# Side-chain substitutions in a nanobody designed against a bacterial FMN-binding domain

The target is a bacterial FMN-binding domain-containing protein, or possibly one domain of it. The site is formed mainly by β-strands, with adjoining helices and loops.

Target sequence: MKQLVGDGEIVCWEAYDESGQLIGYAFAKDIPEAVADIPGAEDMDKYQVFGIIDPKEYKIINLDIAIHPEMVKEPWTMDVAEPGFEKQFIGLMVEEVNLSPDGKIDAITDATLSSTWITDGIREKVKEIIKKAKAKPEMS

Starting nanobody: QVQLQESGGGLVQPGGSLRLSCAASGDISSLRIAGWYRQSPGKQRELVATIFSGTIIIHVYSVKGRFTISRENAKNAWYLQMNSLKPEDTGVYYCHAVSSERLESWGQGTQVTVSS

Computed backbone of the complex, before any changes:
């Protein structure tokens, strides 16, 4: 089993190290989500999140937020890519991936909307991965 | 923003090997992501292998045991060794990086064709 697929699209990849040991589920997620679901999203700041969740507890074990250089519109667009924001996600369970006080993520001052979009996008992607992984248990 | 250039693609018979190289315009030791994607005709671009945060090496299942990603900081390059190639590995292979400033870069792509 090599990919988790939902509705004809790749949800994530099963990721293996050089020794062939499963180390997690890798994903890439555009933020905001694909323009088909949000009218006018092509005018918003665009982020892409790369992440890995572990295969046993589904905790986020790695996360990197990227910004297209051509899509930087405002000085605060880069604030959500600061190491302090990104590091908050490491070690979290999906239930904890919410803005404080409902979860453990502190929004970036003056970038609450971007902080919200990124946090919500990560949570929804991780939920989707967990659902697919549990429906198709890998050689556990 | 790091500039990337792939090399090493080509035509190969099934069971053959190729080594792809991604040359970067600057120091790669600080890259957050250095990886390889591929795109087959009519399909979405998909992850093949990546190095996260300079230390975590990941190969997706479809290439498990056949492809190996490696990095050579002294040459500002990373590589994809592709062994036991199959027709389904045919596609355009792109190197991909995310800088320490979180800026994404893609190479132009190199064609790999596996055909008997």
């Amino acid at each position: 089993m090599k990919q988790l697929v939902g509705d004809g699209e790749i949800v994530c990849w099963e990721a293996y190290d050089e020794s062939g040991q499963l180390i997690g589920y890798a994903f890439a997620k555009d933020i905001p989500e694909a323009v088909a679901d949000i009218p006018g999203a092509e005018d918003m700041d665009k982020y892409q999140v790369f992440g890995i969740i572990d295969p046993k507890e589904y905790k986020i074990i790695n996360l990197d937020i990227a910004i297209h250089p051509e899509m930087v519109k405002e000085p605060w667009t880069m604030d959500v890519a600061e190491p302090g924001f990104e590091k908050q996600f490491i070690g979290l369970m999906v239930e904890e991936v919410n803005l404080s006080p409902d979860g453990k993520i502190d929004a970036i001052t003056d970038a609450t909307l971007s902080s919200t979009w990124i946090t919500d996008g990560i949570r929804e992607k991780v939920k989707e991965i967990i659902k697919k992984a549990k429906a198709k248990p890998e050689m556990s | 923003q790091v500039q990337l250039q792939e090399s090493g693609g080509g035509l190969v018979q099934p069971g053959g090997s190729l080594r792809l190289s991604c040359a970067a315009s600057g120091d790669i030791s600080s890259l957050r992501i250095a990886g390889w994607y591929r795109q087959s005709p009519g399909k979405q671009r998909e992850l093949v292998a990546t190095i996260f945060s300079g230390t975590i090496i990941i190969h997706v299942y479809s290439v498990k045991g056949r492809f190996t990603i490696s990095r050579e900081n002294a040459k500002n390059a990373w590589y994809l060794q592709m062994n036991s190639l199959k027709p389904e590995d045919t596609g355009v292979y792109y190197c991909h990086a995310v800088s320490s400033e979180r800026l994404e870069s893609w190479g132009q792509g190199t064609q790999v064709t596996v055909s008997s």

The target's strands present hydrophobic side chains, including Trp13, Phe50 and Ala66, while its Asp64 and helical Glu86 form an acidic patch. Numbering is sequential along each chain and follows no antibody scheme.

All structures and outcomes here reflect computational prediction, not laboratory measurement. Each design is built from, and compared with, the best design so far, called the template.

## 1. R32Y

Binder Arg32, in CDR1, forms salt bridges with target Asp64 and Glu86. The predicted outcome of R32Y is a large loss of binding. The variant cannot be placed reliably, plausibly because neutral tyrosine cannot pair with the acidic patch as arginine does.

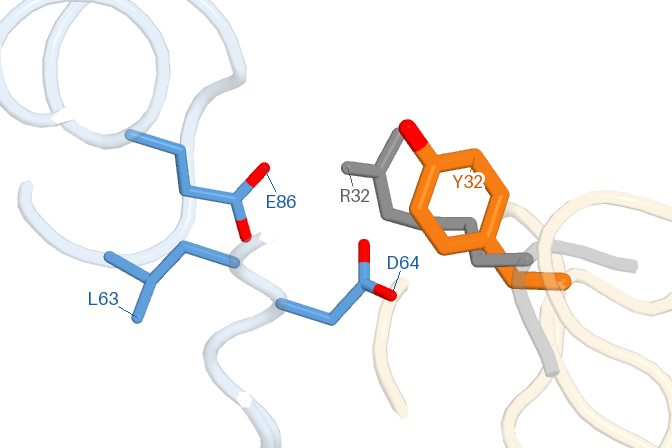
R32Y, with the old side chain in gray, the new one in orange, and target Leu63, Asp64 and Glu86 in blue. These views use one predicted model apiece and draw its polar contacts as dashes; the discussion ignores those that don't recur across predictions.

## 2. S53R

Binder Ser53, in CDR2, only grazes target Asn62 and Asp64. The S53R variant's affinity is estimated to be higher than the template's. Arg53 forms salt bridges with target Asp64 and Glu86 and hydrogen-bonds to the Leu63 backbone, suggesting that its reach and charge suit this patch. S53R is carried forward.

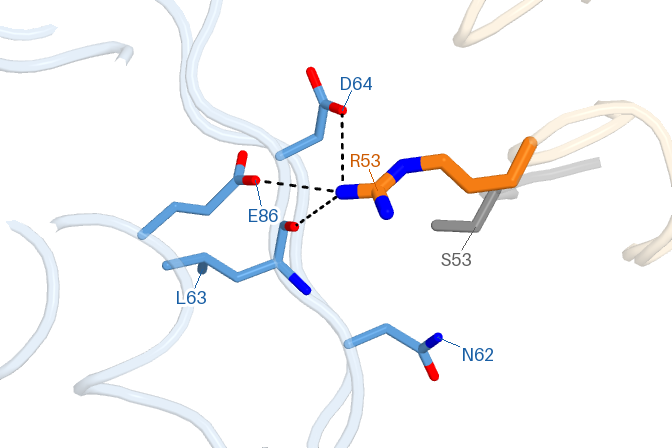
S53R beside target Asn62, Leu63, Asp64 and Glu86.

## 3. E101G

Binder Glu101, in CDR3, makes marginal contact with target Met78. Carrying E101G, the nanobody underperforms the template in modelled binding. Gly101 is equally peripheral, but other contacts disappear, including hydrogen bonds from binder Arg102 and Glu104 to target Ile65 and Gln48, respectively. Glycine's flexibility may unsettle its neighbours.

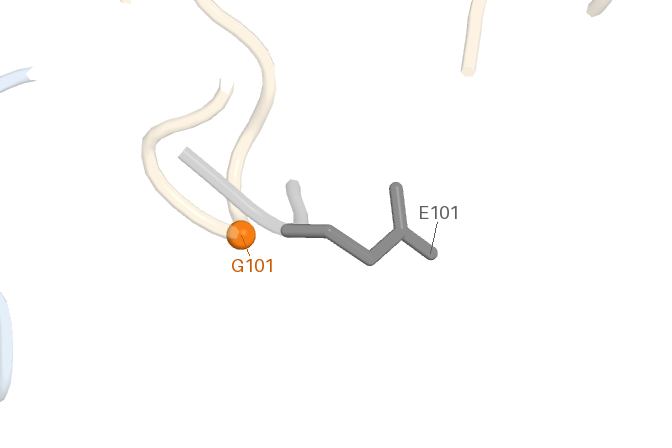
E101G, with no target residue near enough to be drawn.

## 4. V98S

Binder Val98, in CDR3, rests against target Ala66. V98S gives a worse predicted binder. Ser98 hydrogen-bonds to target Asp64, which loses its salt bridge with binder Arg53. The hydroxyl may compete for that carboxylate while also sacrificing nonpolar contact.

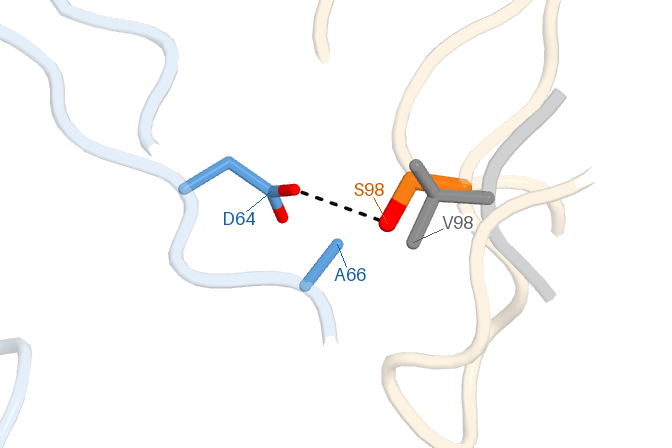
V98S beside target Asp64 and Ala66.

## 5. F52S

Binder Phe52, in CDR2, lies against target Phe50, Asn62 and Asp64. F52S yields a binder expected to grip less firmly than the template. Ser52 hydrogen-bonds to target Asn62 and Asp64, which apparently fails to compensate for the hydrophobic contact lost with Phe50.

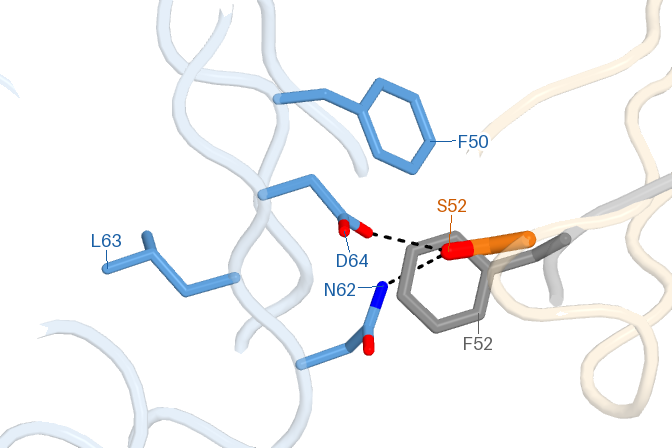
F52S beside target Phe50, Asn62 and Asp64.

## 6. H59W

Binder His59, in CDR2, shares a backbone hydrogen bond with target Tyr16. Computed against the template, H59W is essentially neutral for binding and is not retained. Trp59 leans on Tyr16 without that bond, so packing may offset its loss.

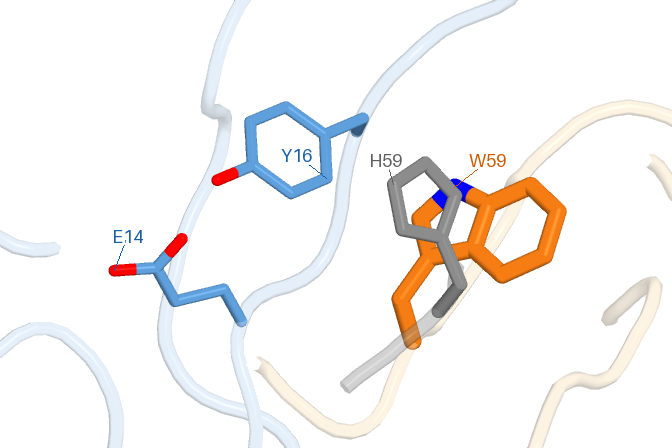
H59W near target Glu14 and Tyr16, with the old binder superposed on the new pose.

## 7. E104Q

Binder Glu104, in CDR3, hydrogen-bonds to target Gln48 and pairs backbone to backbone with Ile67. The predicted outcome of E104Q is no real change in binding, and the template stands. Gln104 loses these bonds but contacts target Gln48 and Ala66, suggesting that the negative charge is dispensable.

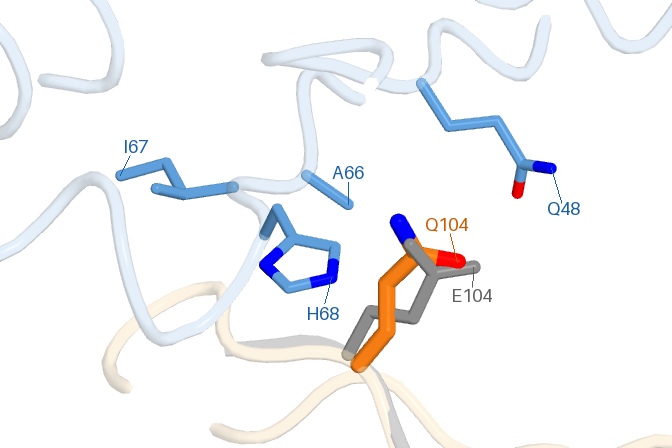
E104Q beside target Gln48, Ala66, Ile67 and His68.

## 8. H59F

Binder His59 engages target Tyr16 through the main chain. The H59F variant's affinity is estimated to be close to the template's, and histidine stays. Phe59 preserves the bond, which needs no particular side chain, and adds contact with target Glu18 to no evident benefit.

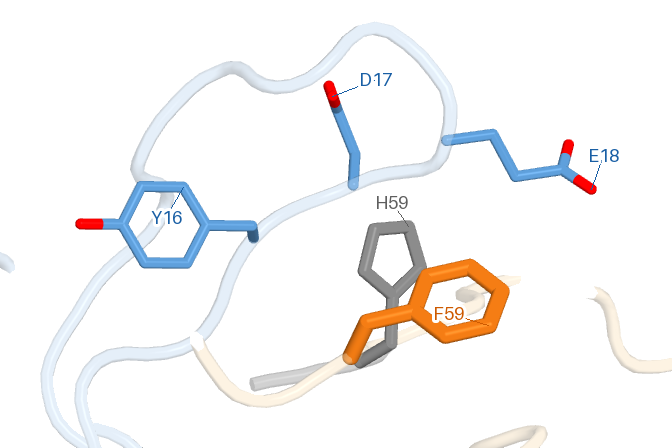
H59F beside target Tyr16, Asp17 and Glu18.

## 9. V98Y

Binder Val98 meets the methyl group of target Ala66. Carrying V98Y, the nanobody falls far short of the template in predicted binding. No dependable binding geometry emerges. Tyrosine is probably too bulky, and together with V98S this suggests a preference for compact, nonpolar residues.

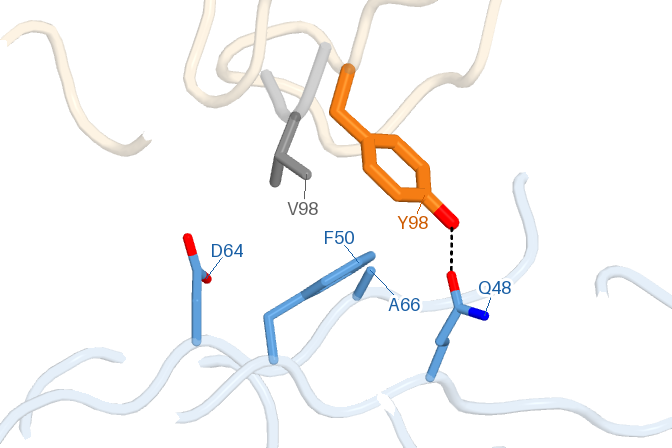
V98Y with target Gln48, Phe50, Asp64 and Ala66.

## 10. R102L

Binder Arg102, in CDR3, forms a salt bridge with target Glu86 and hydrogen-bonds to the backbones of Ile65, Ile67 and Ala81. R102L gives a much worse predicted binder. Its placement is uncertain, but leucine's lack of charge and side-chain hydrogen-bond donors is a likely cause.

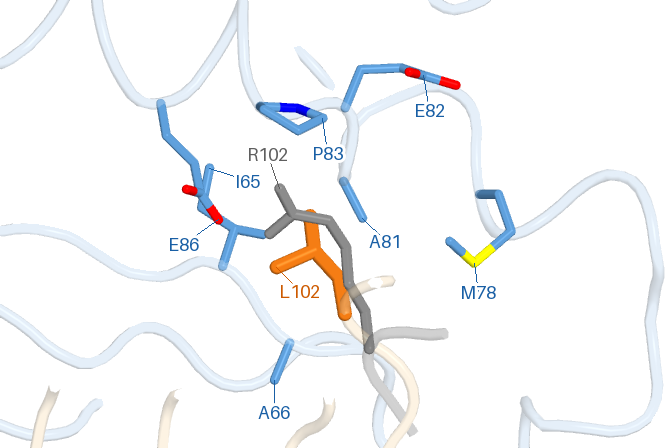
R102L with target residues including Ile65, Ala81 and Glu86.

## 11. R32M and R102A

Binder Arg32 and Arg102 both pair with target Glu86, and the former also with Asp64. Together, R32M and R102A yield a binder expected to grip far less firmly. The complex cannot be modelled with confidence. Lost charge pairing is a plausible cause, although the individual effects cannot be separated.

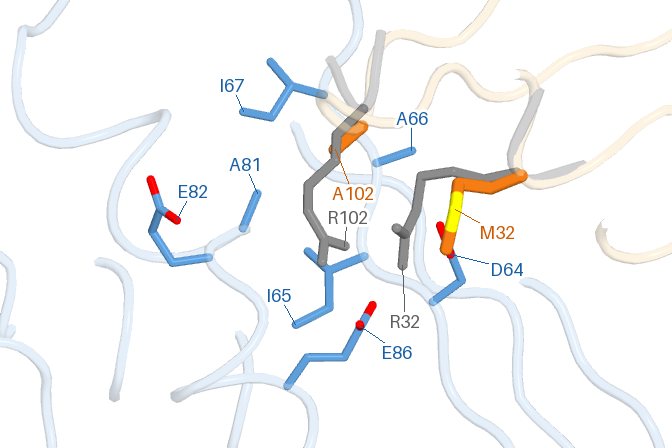
R32M and R102A superposed on the earlier design's pose, near target Asp64, Ile65, Ala81 and Glu86.

## 12. R53Q and E104D

Binder Arg53 bridges target Asp64 and Glu86, while binder Glu104 bonds to target Gln48 and Ile67. Computed against the template, R53Q with E104D is unfavorable for binding. Gln53 hydrogen-bonds to target Asn62 and the Leu63 backbone but forms no salt bridges, and the shorter Asp104 scarcely reaches the target. Either change could be responsible.

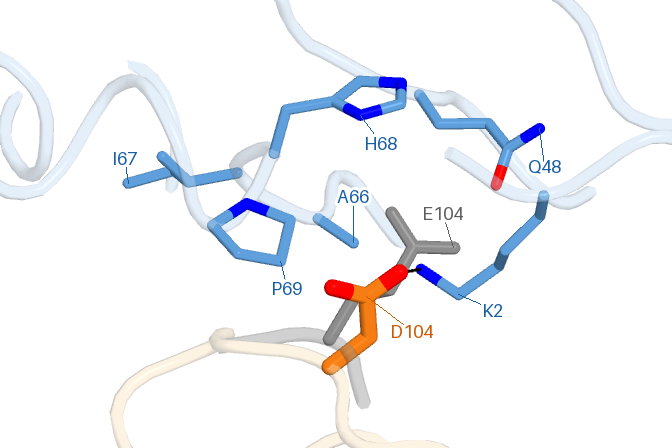
E104D near target Gln48, Ile67 and Pro69.

## 13. E101G and E104L

Binder Glu101 skims target Met78, and binder Glu104 makes polar contacts with target Gln48 and Ile67. The predicted outcome of E101G with E104L is a gain in binding. Leu104 keeps the backbone bond to target Ile67 and nestles against Gln48, Ala66, Ile67 and His68. Because E101G alone is unfavorable, leucine's broader packing probably drives the gain, although E104L is not tested alone. Both substitutions enter the template.

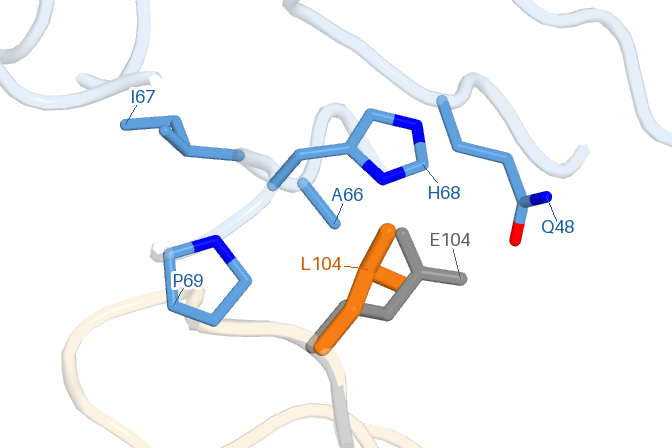
E104L beside target Gln48, Ala66, Ile67 and His68.

## 14. R102L

In the updated template, binder Arg102 still engages target Glu86, Ile65, Ile67 and Ala81. The R102L variant's affinity is estimated to be far lower. Leu102 retains the backbone bond to target Ile67 and touches Ala81 and Glu82, but the salt bridge and side-chain hydrogen bonds vanish. This points to the guanidinium group as the important feature.

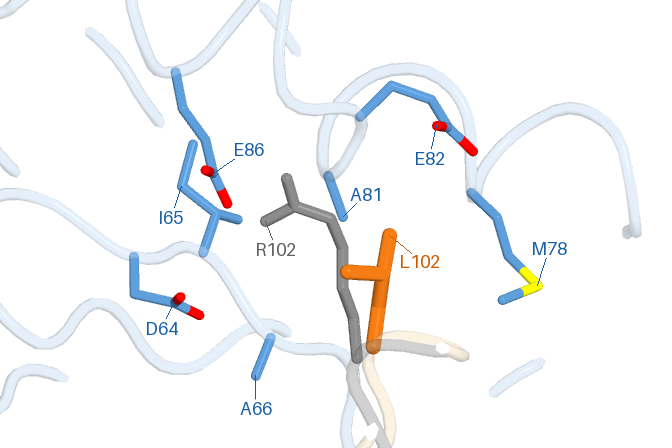
R102L near target Ile65, Ala81, Glu82 and Glu86.

## 15. F52M

The ring of binder Phe52 contacts target Phe50, Asn62 and Asp64. Carrying F52M, the nanobody outperforms the template in modelled binding. Met52 stays against target Phe50 and Asn62, while binder Thr50 and Ile58 gain contacts with target Phe50 and Ile23, respectively. Unlike serine, methionine remains hydrophobic, and its flexibility may let CDR2 settle more closely. F52M is carried forward.

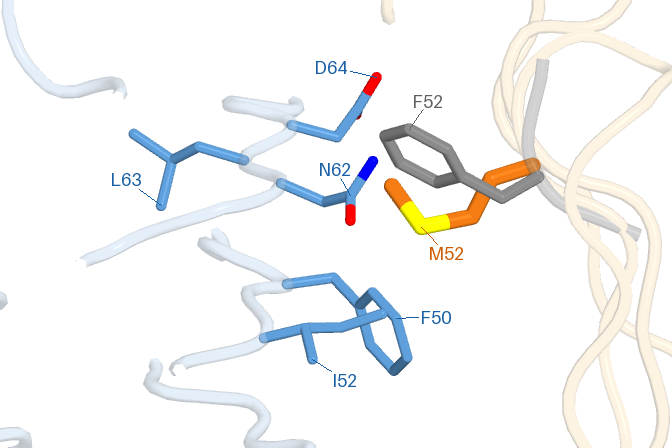
F52M beside target Phe50, Ile52, Asn62 and Asp64.

## 16. H59W

Binder His59 maintains its backbone bond with target Tyr16 in this template. H59W gives a much worse predicted binder. Trp59 loses the bond and merely brushes target Trp13 and Glu14. Elsewhere contacts rearrange, with binder Ile33, Thr50 and Ile58 leaving target Asp64, Phe50 and Ile23, respectively. The contrast with design 6 suggests that tolerance for tryptophan depends on the surrounding sequence, though the contacts do not establish why.

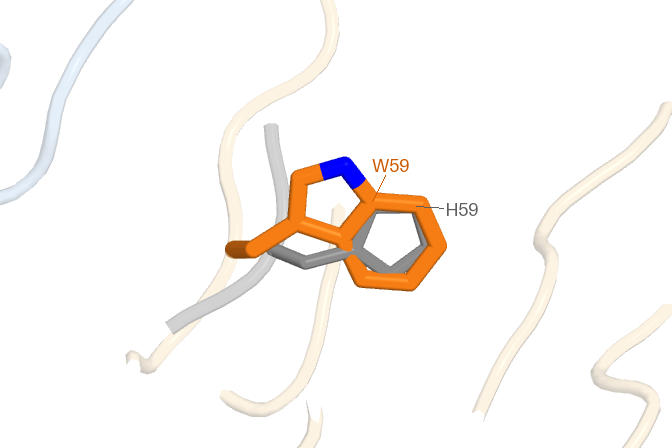
H59W, with the old binder superposed on the new pose and no target residue near enough to be drawn.

## 17. R53P

Binder Arg53 engages target Asp64, Glu86 and the Leu63 backbone. R53P yields a binder expected to grip less firmly than the template. Pro53 makes only glancing contact with target Asn62 and Asp64. Like serine and glutamine, it offers no charge to the acidic patch, which probably contributes, and its ring may also constrain the loop.

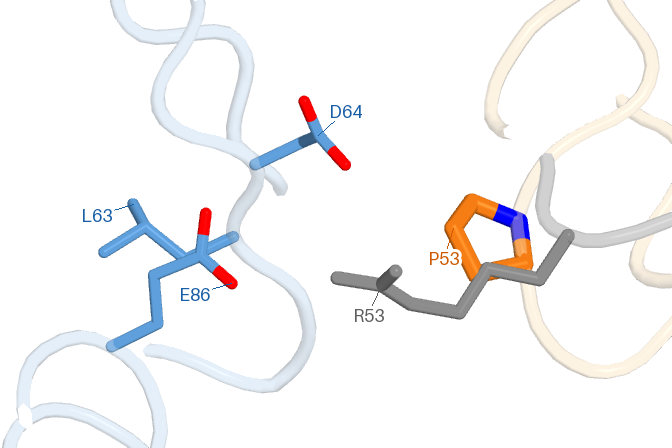
R53P beside target Leu63, Asp64 and Glu86.

## Final design and interface preferences

The best design combines F52M, S53R, E101G and E104L. It is predicted to bind far better than the starting nanobody, and its interface is modelled with confidence.

Final sequence: QVQLQESGGGLVQPGGSLRLSCAASGDISSLRIAGWYRQSPGKQRELVATIMRGTIIIHVYSVKGRFTISRENAKNAWYLQMNSLKPEDTGVYYCHAVSSGRLLSWGQGTQVTVSS

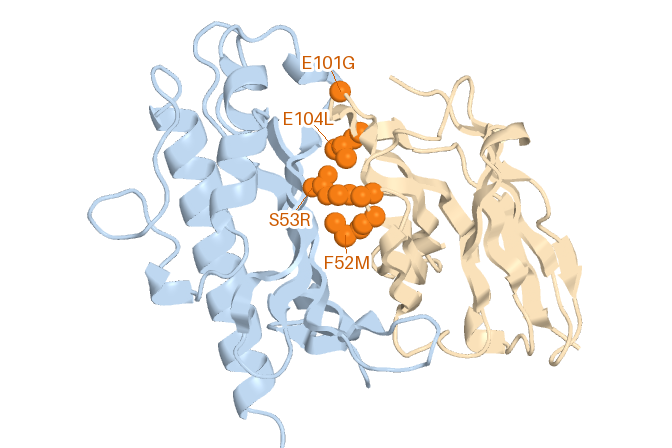
The final complex, with the target in pale blue, the binder in pale orange and side chains that differ from the start as orange spheres.

The predictions favor arginines at binder positions 32, 53 and 102, converging on the acidic patch of target Asp64 and Glu86. Every design that replaces one of them with a neutral residue loses predicted binding, most severely when position 32 or 102 is involved.

Around this charged cluster, the predictions favor hydrophobic side chains of suitable size: flexible methionine at binder position 52 against target Phe50, compact valine at 98 against target Ala66, and leucine at 104, tested alongside E101G, against target Gln48 and Ala66 to His68. Binder framework residues also cover target Trp13, although no substitution probes their contribution.

The predictions argue against trading nonpolar contact for serine hydrogen bonds at binder positions 52 and 98, placing bulky tyrosine at 98, or introducing glycine at 101 on its own. At binder position 59, they support keeping the backbone bond to target Tyr16, as histidine and phenylalanine do, and avoiding tryptophan, which is neutral in one template and strongly unfavorable in another.